# Reading a minibinder's interface with a cold-shock domain protein

The starting design is an 84-residue helical minibinder that rests its third and fourth helices against the target, a bilaterian protein containing a cold-shock domain (CSD).

Target sequence: MAADQLQAGPSRTARASQGPTHKGVCKFFCRSKGHGFITPADGGPDIFVHISDIDGEYVPVAGDEVTYKVCAIPPKNEKLQAIEVVITHLAPGTKHETWSGHVISS

Starting binder: PSREEVIELVRRLLEEAIRKAKPKLRPRAEEMLKTLEKVERGEPVPEPTFEEKMRVGEEVEKESEEVQDIMLVVMKRLYKLVKQ

Backbone model:
Amino acid sequence: MAADQLQAGPSRTARASQGPTHKGVCKFFCRSKGHGFITPADGGPDIFVHISDIDGEYVPVAGDEVTYKVCAIPPKNEKLQAIEVVITHLAPGTKHETWSGHVISS
Amino acid sequence: PSREEVIELVRRLLEEAIRKAKPKLRPRAEEMLKTLEKVERGEPVPEPTFEEKMRVGEEVEKESEEVQDIMLVVMKRLYKLVKQ
């Protein structure tokens, strides 16, 4: 009977979703490429973020404060990526777009 | 929006990208449409690797602003669907 198997293991994203929340600042986000990097508040190397892992309405701009969780990047799992990225403070004096293209000044 | 609404939006955007994209991106957009169809049927689809995400981004960067805007939404929505 295989009833005691883990559910083939929670996905890497699901396990990371239950982990600690980190703080950082958007270093840059390249809209045309659909990804960017976050500078962790606690130090360490910048962490990759893909557009599919950014929650909320706005496209990040350099200087935005964010929270995120971390997840290993397949297949080697040697590097980390940010998931569940949320902008907590828009950088002052910047213009932000929504994903649909509406422009808002912060 | 519902899952069905997101799938239909992504389908329309990919069909538009196929019509408007330069020749190099068109096979990518066609492949993504096939991926969307698998997602719609509930078939397993592997998560995109870091290298795949980077390559798609570089291909999209070479497109017109209009196609870039289309693909931004596609990359966001399709890859989120694949992870669910």
């Amino acid at each position: 009977m295989a009833a005691d198997q883990l559910q083939a293991g929670p996905s890497r994203t699901a396990r990371a979703s239950q982990g600690p929340t980190h703080k950082g600042v958007c270093k840059f986000f390249c809209r045309s490429k659909g990804h960017g990097f976050i500078t962790p508040a606690d130090g360490g190397p910048d962490i990759f973020v893909h557009i599919s892992d950014i929650d909320g309405e706005y496209v990040p701009v350099a200087g935005d404060e964010v929270t995120y969780k971390v997840c290993a990047i397949p297949p080697k799992n040697e590097k980390l990526q940010a998931i569940e990225v949320v902008i907590t403070h828009l950088a002052p004096g910047t213009k932000h777009e929504t994903w649909s293209g509406h422009v808002i000044s912060s | 929006p519902s899952r069905e609404e997101v799938i239909e939006l992504v389908r329309r955007l990919l069909e538009e990208a196929i019509r408007k994209a330069k020749p190099k991106l068109r096979p990518r957009a066609e492949e993504m449409l096939k991926t969307l169809e698998k997602v719609e049927r509930g078939e397993p689809v592997p998560e995109p690797t870091f290298e795949e995400k980077m390559r798609v981004g570089e291909e999209v960067e070479k497109e017109s602003e209009e196609v870039q805007d289309i693909m931004l939404v596609v990359m966001k929505r399709l890859y989120k669907l694949v992870k669910q």

On binder helix 3, Phe50, Lys53 and Met54 gather around the target's Phe48, while Glu61 pairs with target Lys33. On helix 4, Leu72 and Lys76 lie against target Ile51 and Trp99, and Tyr79 against target His50. Binder Lys80 and Lys83 form salt bridges with target Asp55 and Asp53, respectively.

All structures and outcomes here are computed, not measured. Each mutant is built from the incumbent, the best binder so far, and compared with it.

## The target's Ser32–Lys33 loop

Is binding gained or reduced with V60L/E61Y?

Prediction: Reduced. Binder residue 60 only grazes target Ser32, whether valine or leucine. Tyr61 lies against target Ser32 and Lys33 but cannot form the salt bridge that Glu61 makes with the lysine. That lost pairing may explain the decline, though the mutations are not tested apart.

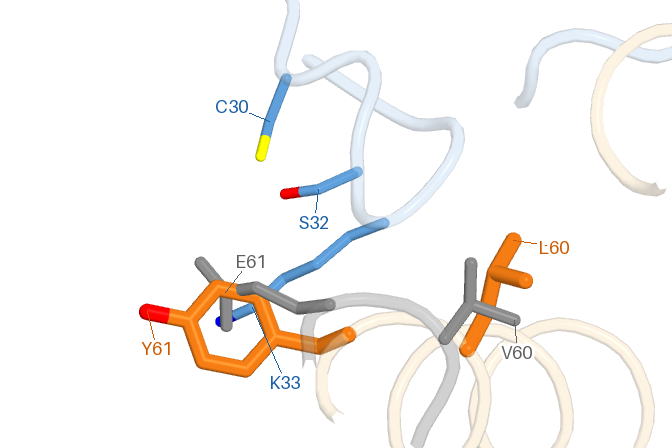
E61Y and V60L beside target Cys30, Ser32 and Lys33, with old side chains gray, new ones orange and target residues blue. Each close-up shows one of several predicted models, with close polar atoms joined by dashes; the text goes by what most predictions agree on, which may be fewer bonds.

Suppose G57Q/K76V were present. Would the design become a poorer binder?

Prediction: Yes, a far poorer one. Gln57 fills the space beside a glycine, hydrogen bonding to target His50 and the backbone of target Lys33. Val76 still touches target Ile51 and Trp99 but loses the lysine's hydrogen bonds to the backbone of target Ile51 and Ile54. The binder shifts, and its Met54 leaves target His35. Crowding at 57 or lost anchoring at 76 could be responsible.

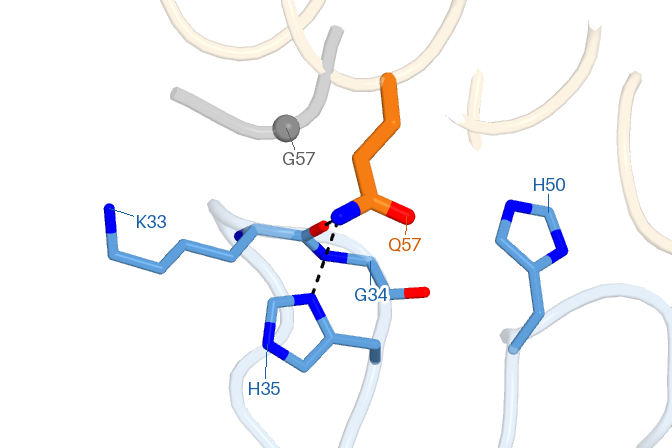
G57Q with target Lys33, Gly34, His35 and His50.

## Along binder helix 4

How should D69G/Y79F rank against the incumbent?

Prediction: Level with it. Gly69 gives up the aspartate's salt bridge to target Arg31, while Phe79 sits against target His50 just as tyrosine does. Unless the effects cancel, neither that bridge nor the tyrosine hydroxyl seems to matter much.

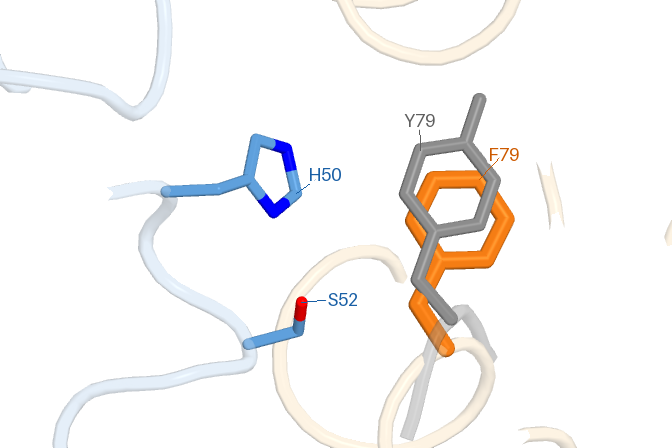
Y79F with target His50 and Ser52.

Does Q68R raise or lower binding?

Prediction: Neither; it is about unchanged. Binder Arg68 leans on target Ser32 as the glutamine does, and its positive charge finds no acidic partner on the target.

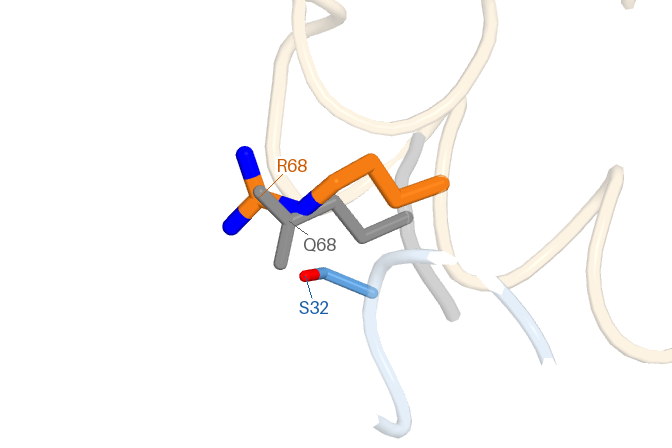
Q68R beside target Ser32.

## Helix 3 and the carboxy-terminal side

Suppose the binder carried E61D/K83R. Would it bind more poorly?

Prediction: No, better, and this mutant becomes the incumbent. The shorter Asp61 trades the salt bridge with target Lys33 for a hydrogen bond to target Ser32, while binder Glu58 now lies against that lysine. Arg83 keeps the salt bridge to target Asp53, drops a hydrogen bond to target Ser52 and reaches target Thr13. Either mutation could supply the gain.

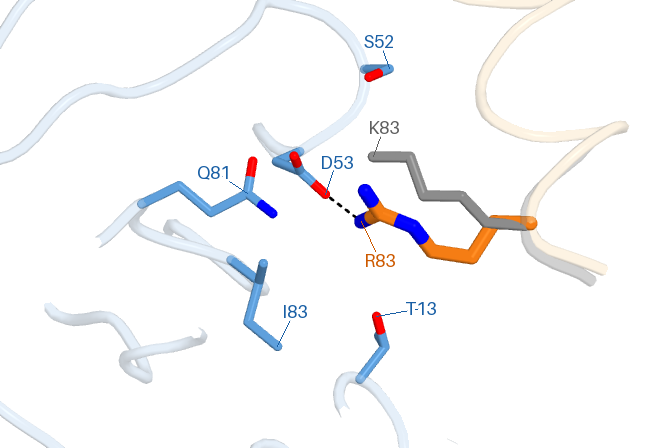
K83R with target Thr13, Ser52 and Asp53.

Where should D61E/K76E rank relative to the incumbent?

Prediction: Below it. Glu61 recovers its salt bridge with target Lys33, but binder Glu58 loses its own. Glu76 cannot donate hydrogen bonds to the target backbone, and it loses touch with target Trp99. The binder shifts, and its Lys80 parts from target Asp55. An acid plausibly suits backbone carbonyls poorly, although the reversal at 61 may contribute.

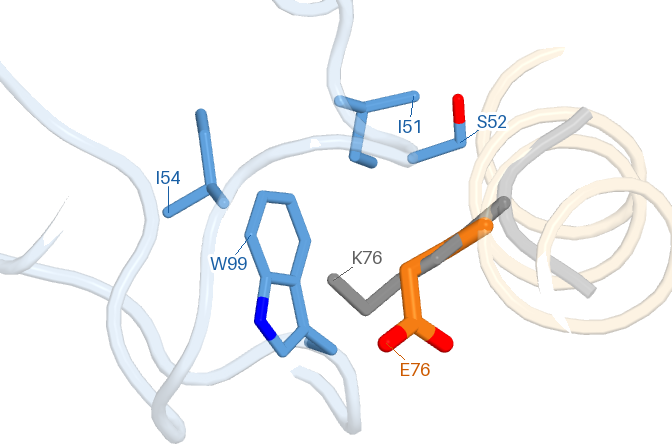
K76E with target Ile51, Ile54 and Trp99.

Is binding gained or reduced with F50Y/V60E?

Prediction: Reduced. Tyr50 keeps the phenylalanine's contacts with target Phe48, Ile73 and Lys79, and Glu60 only brushes target Ser32. These local contacts do not explain the decline. Nearby, however, binder Glu58 and Asp61 both disengage from target Lys33.

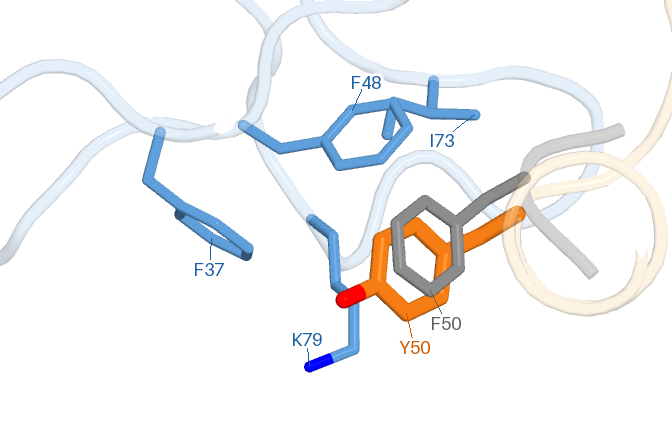
F50Y with target Phe37, Phe48, Ile73 and Lys79.

## The surface around target Ile51 and Trp99

Suppose L72W/K80T were present. Would binding be poorer?

Prediction: Yes, poorer. Trp72 retains the leucine's contacts with target Arg31, Ile51 and Trp99 and extends to target Phe29 and Val59. Thr80, short and neutral, loses the salt bridge to target Asp55. Wider packing either fails to offset that loss or is itself a poor fit.

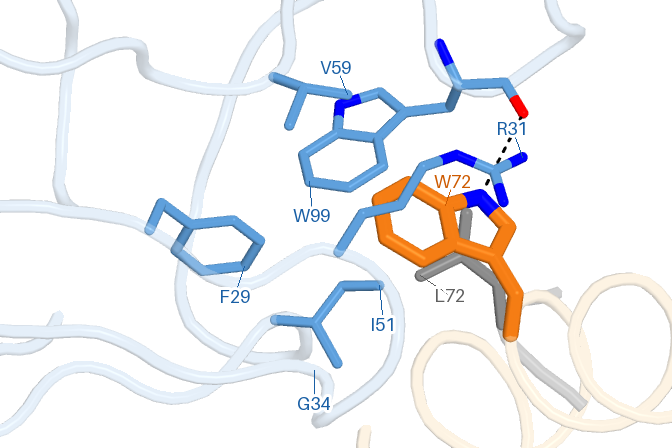
L72W with target Phe29, Arg31, Ile51, Val59 and Trp99.

How should M75F/Y79N rank against the incumbent?

Prediction: Below it. Phe75 settles against target Ile51, where the methionine makes only glancing contact. Asn79 leaves target His50 and hydrogen bonds to the backbone of target Ser52. Binder Lys76 loses its packing on target Ile51, and binder Lys80 its bridge to target Asp55, so the new contacts seem to come at their neighbours' expense.

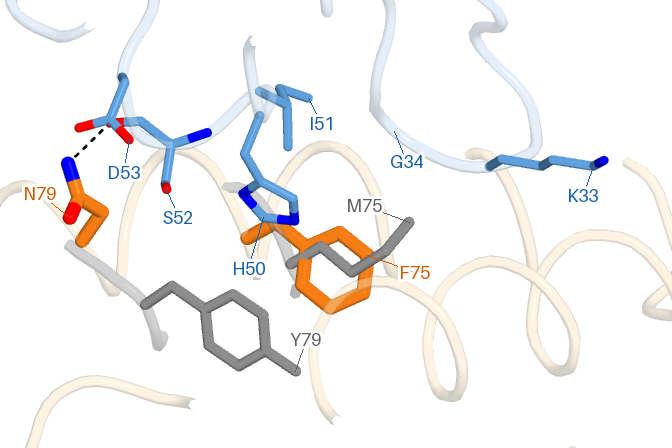
M75F and Y79N with target His50, Ile51 and Ser52.

Does E58L/K76N strengthen or weaken binding?

Prediction: It weakens it. Leu58 abandons the glutamate's salt bridge and packing with target Lys33. Asn76 preserves the hydrogen bonds to the target backbone and the contact with target Trp99, but no longer rests on target Ile51. If position 76 is responsible, hydrogen bonding alone may not replace lysine's length and charge.

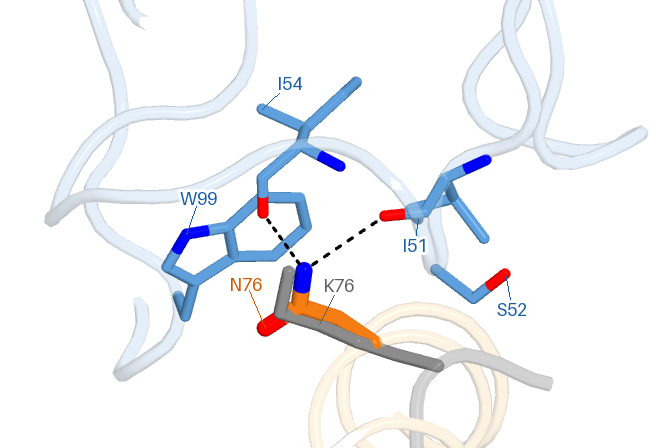
K76N with target Ile51, Ile54 and Trp99.

Suppose L72Q were introduced. Would the design become a poorer binder?

Prediction: No, a better one, and it takes over as incumbent. Gln72 keeps the leucine's packing against target Arg31, Ile51 and Trp99 and adds a hydrogen bond to the arginine. Binder Asp69 releases that arginine, while binder Glu47 gains a salt bridge to target Arg12 and a hydrogen bond to target Gln81. This lone mutation suggests that the partly polar site suits a side chain that both packs and hydrogen bonds.

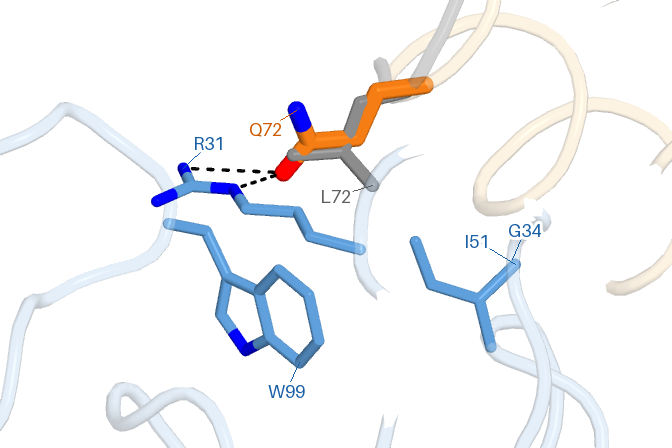
L72Q with target Arg31, Ile51 and Trp99.

## Charged residues around the interface

Where should E47D/E58Q rank relative to the incumbent?

Prediction: Level with it. Asp47 holds the salt bridge to target Arg12 but loses the glutamate's contacts with target Pro74 and Gln81. Gln58 lets go of target Lys33. The surrendered contacts appear to contribute little.

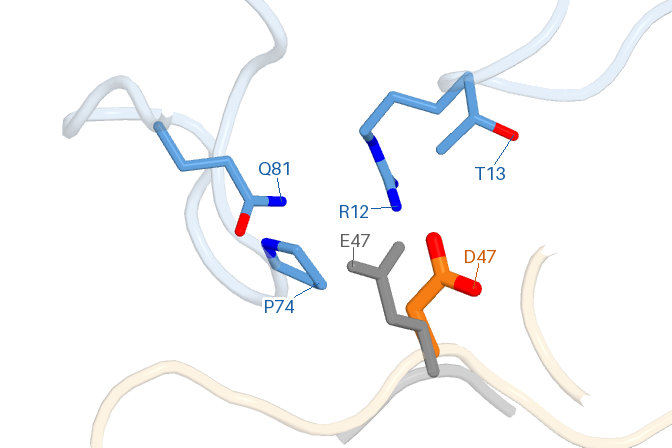
E47D with target Arg12, Pro74 and Gln81.

Is binding gained or reduced with M75H/K80N?

Prediction: Greatly reduced. His75 loses the methionine's packing against target Gly34, and Asn80 loses the salt bridge to target Asp55. Binder Glu47, Lys76 and Arg83 also shed contacts. As with threonine, a short neutral residue at 80 accompanies a decline, though the histidine may share the blame.

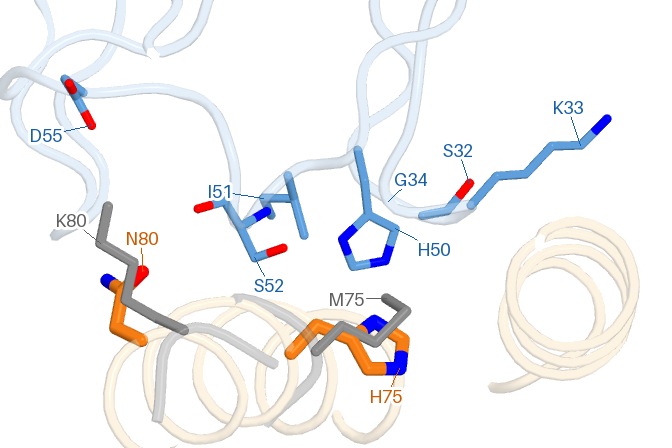
M75H and K80N with target Gly34, His50, Ile51, Ser52 and Asp55.

Suppose D69N were present. Would binding suffer?

Prediction: No, it is about as good as before. Binder Asp69 has no lasting target contact in this incumbent, and neither does asparagine, so removing the charge probably costs little.

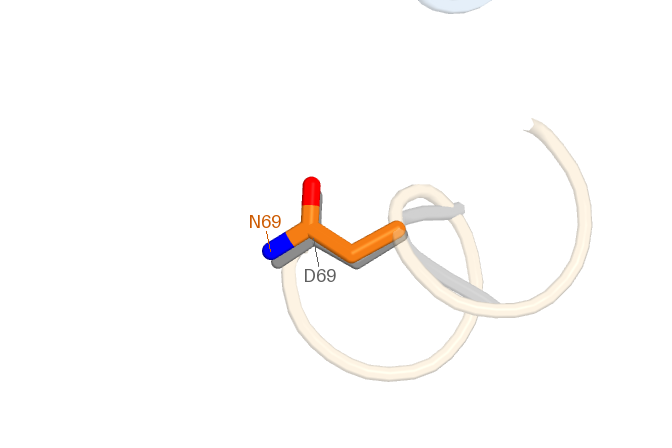
D69N, with no target residue close enough to be drawn.

How should V60M/R83E rank against the incumbent?

Prediction: Far below it. Met60 makes fuller contact with target Ser32 than valine does. Glu83 loses the contact with target Thr13 and replaces the salt bridge to target Asp53 with neighbouring negative charges. Repulsion is the likeliest explanation, although every mutant altering binder Val60 has also declined.

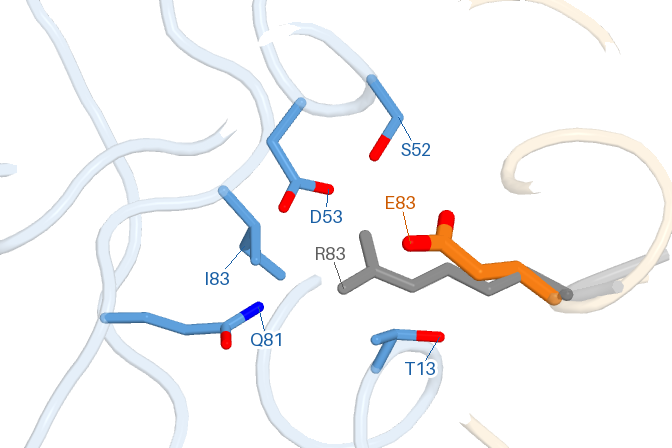
R83E with target Thr13, Ser52 and Asp53.

Does E58G raise or lower binding?

Prediction: Neither; it is essentially unchanged. Gly58 gives up all contact with target Lys33, and binder Glu47 loses its bridge to target Arg12. Both pairings therefore seem dispensable, which points toward K76N as the cause of the earlier E58L/K76N decline.

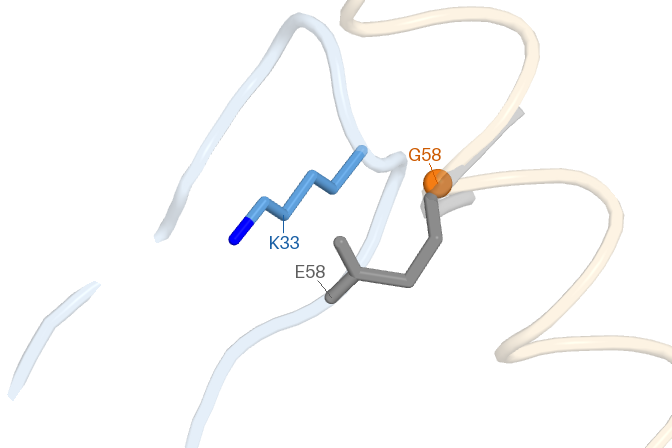
E58G beside target Lys33.

Suppose L78F/K80R were present. Would the design become a poorer binder?

Prediction: No, a better one, and it becomes the incumbent. Binder residue 78 has no lasting target contact as leucine or phenylalanine. Arg80 keeps the salt bridge to target Asp55 and adds a hydrogen bond to the backbone of target Ser52. Binder Gln84 also engages target Thr13, though a few contacts elsewhere lapse. Arginine's branched hydrogen-bonding tip offers the more direct explanation, but Phe78 could help indirectly.

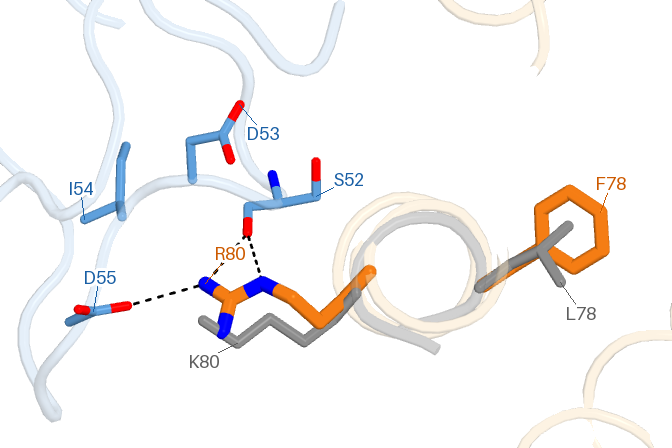
K80R and L78F with target Ser52, Asp53, Ile54 and Asp55.

## What this target wants from a binder

The best design carries E61D/L72Q/L78F/K80R/K83R. It is predicted to bind far better than the start, with a confidently modelled interface.

Final binder: PSREEVIELVRRLLEEAIRKAKPKLRPRAEEMLKTLEKVERGEPVPEPTFEEKMRVGEEVDKESEEVQDIMQVVMKRFYRLVRQ

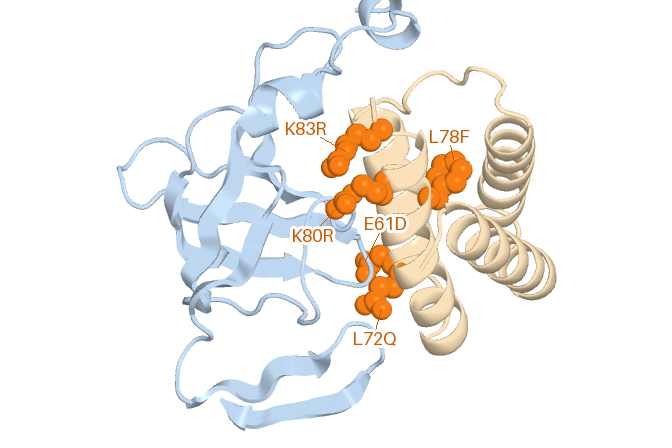
The whole final complex, with the target pale blue, the binder pale orange and side chains that differ from the start shown as orange spheres.

The predictions favor long, positive side chains facing the target's stretch from Ile51 to Asp55. Binder Lys76 packs against target Ile51 and Trp99 while donating hydrogen bonds to the backbone, and arginines at binder positions 80 and 83 meet target Asp55 and Asp53. Glutamine at binder position 72 combines packing with a hydrogen bond to target Arg31, and is the only improvement traced to a single mutation.

The best model also keeps binder Phe50 and Met54 against target Phe48, Met75 beside target Gly34, an aromatic ring at 79 against target His50, and Asp61 at target Ser32. Binder positions 47, 58, 68 and 69 tolerate the substitutions tried, so a salt bridge is not automatically valuable.

The predictions disfavor acids at binder positions 76 and 83, short neutral residues at 76 and 80, rings at 75, and larger residues at 57 and 60. These warnings all come from paired mutations, so they remain inferences about the individual positions.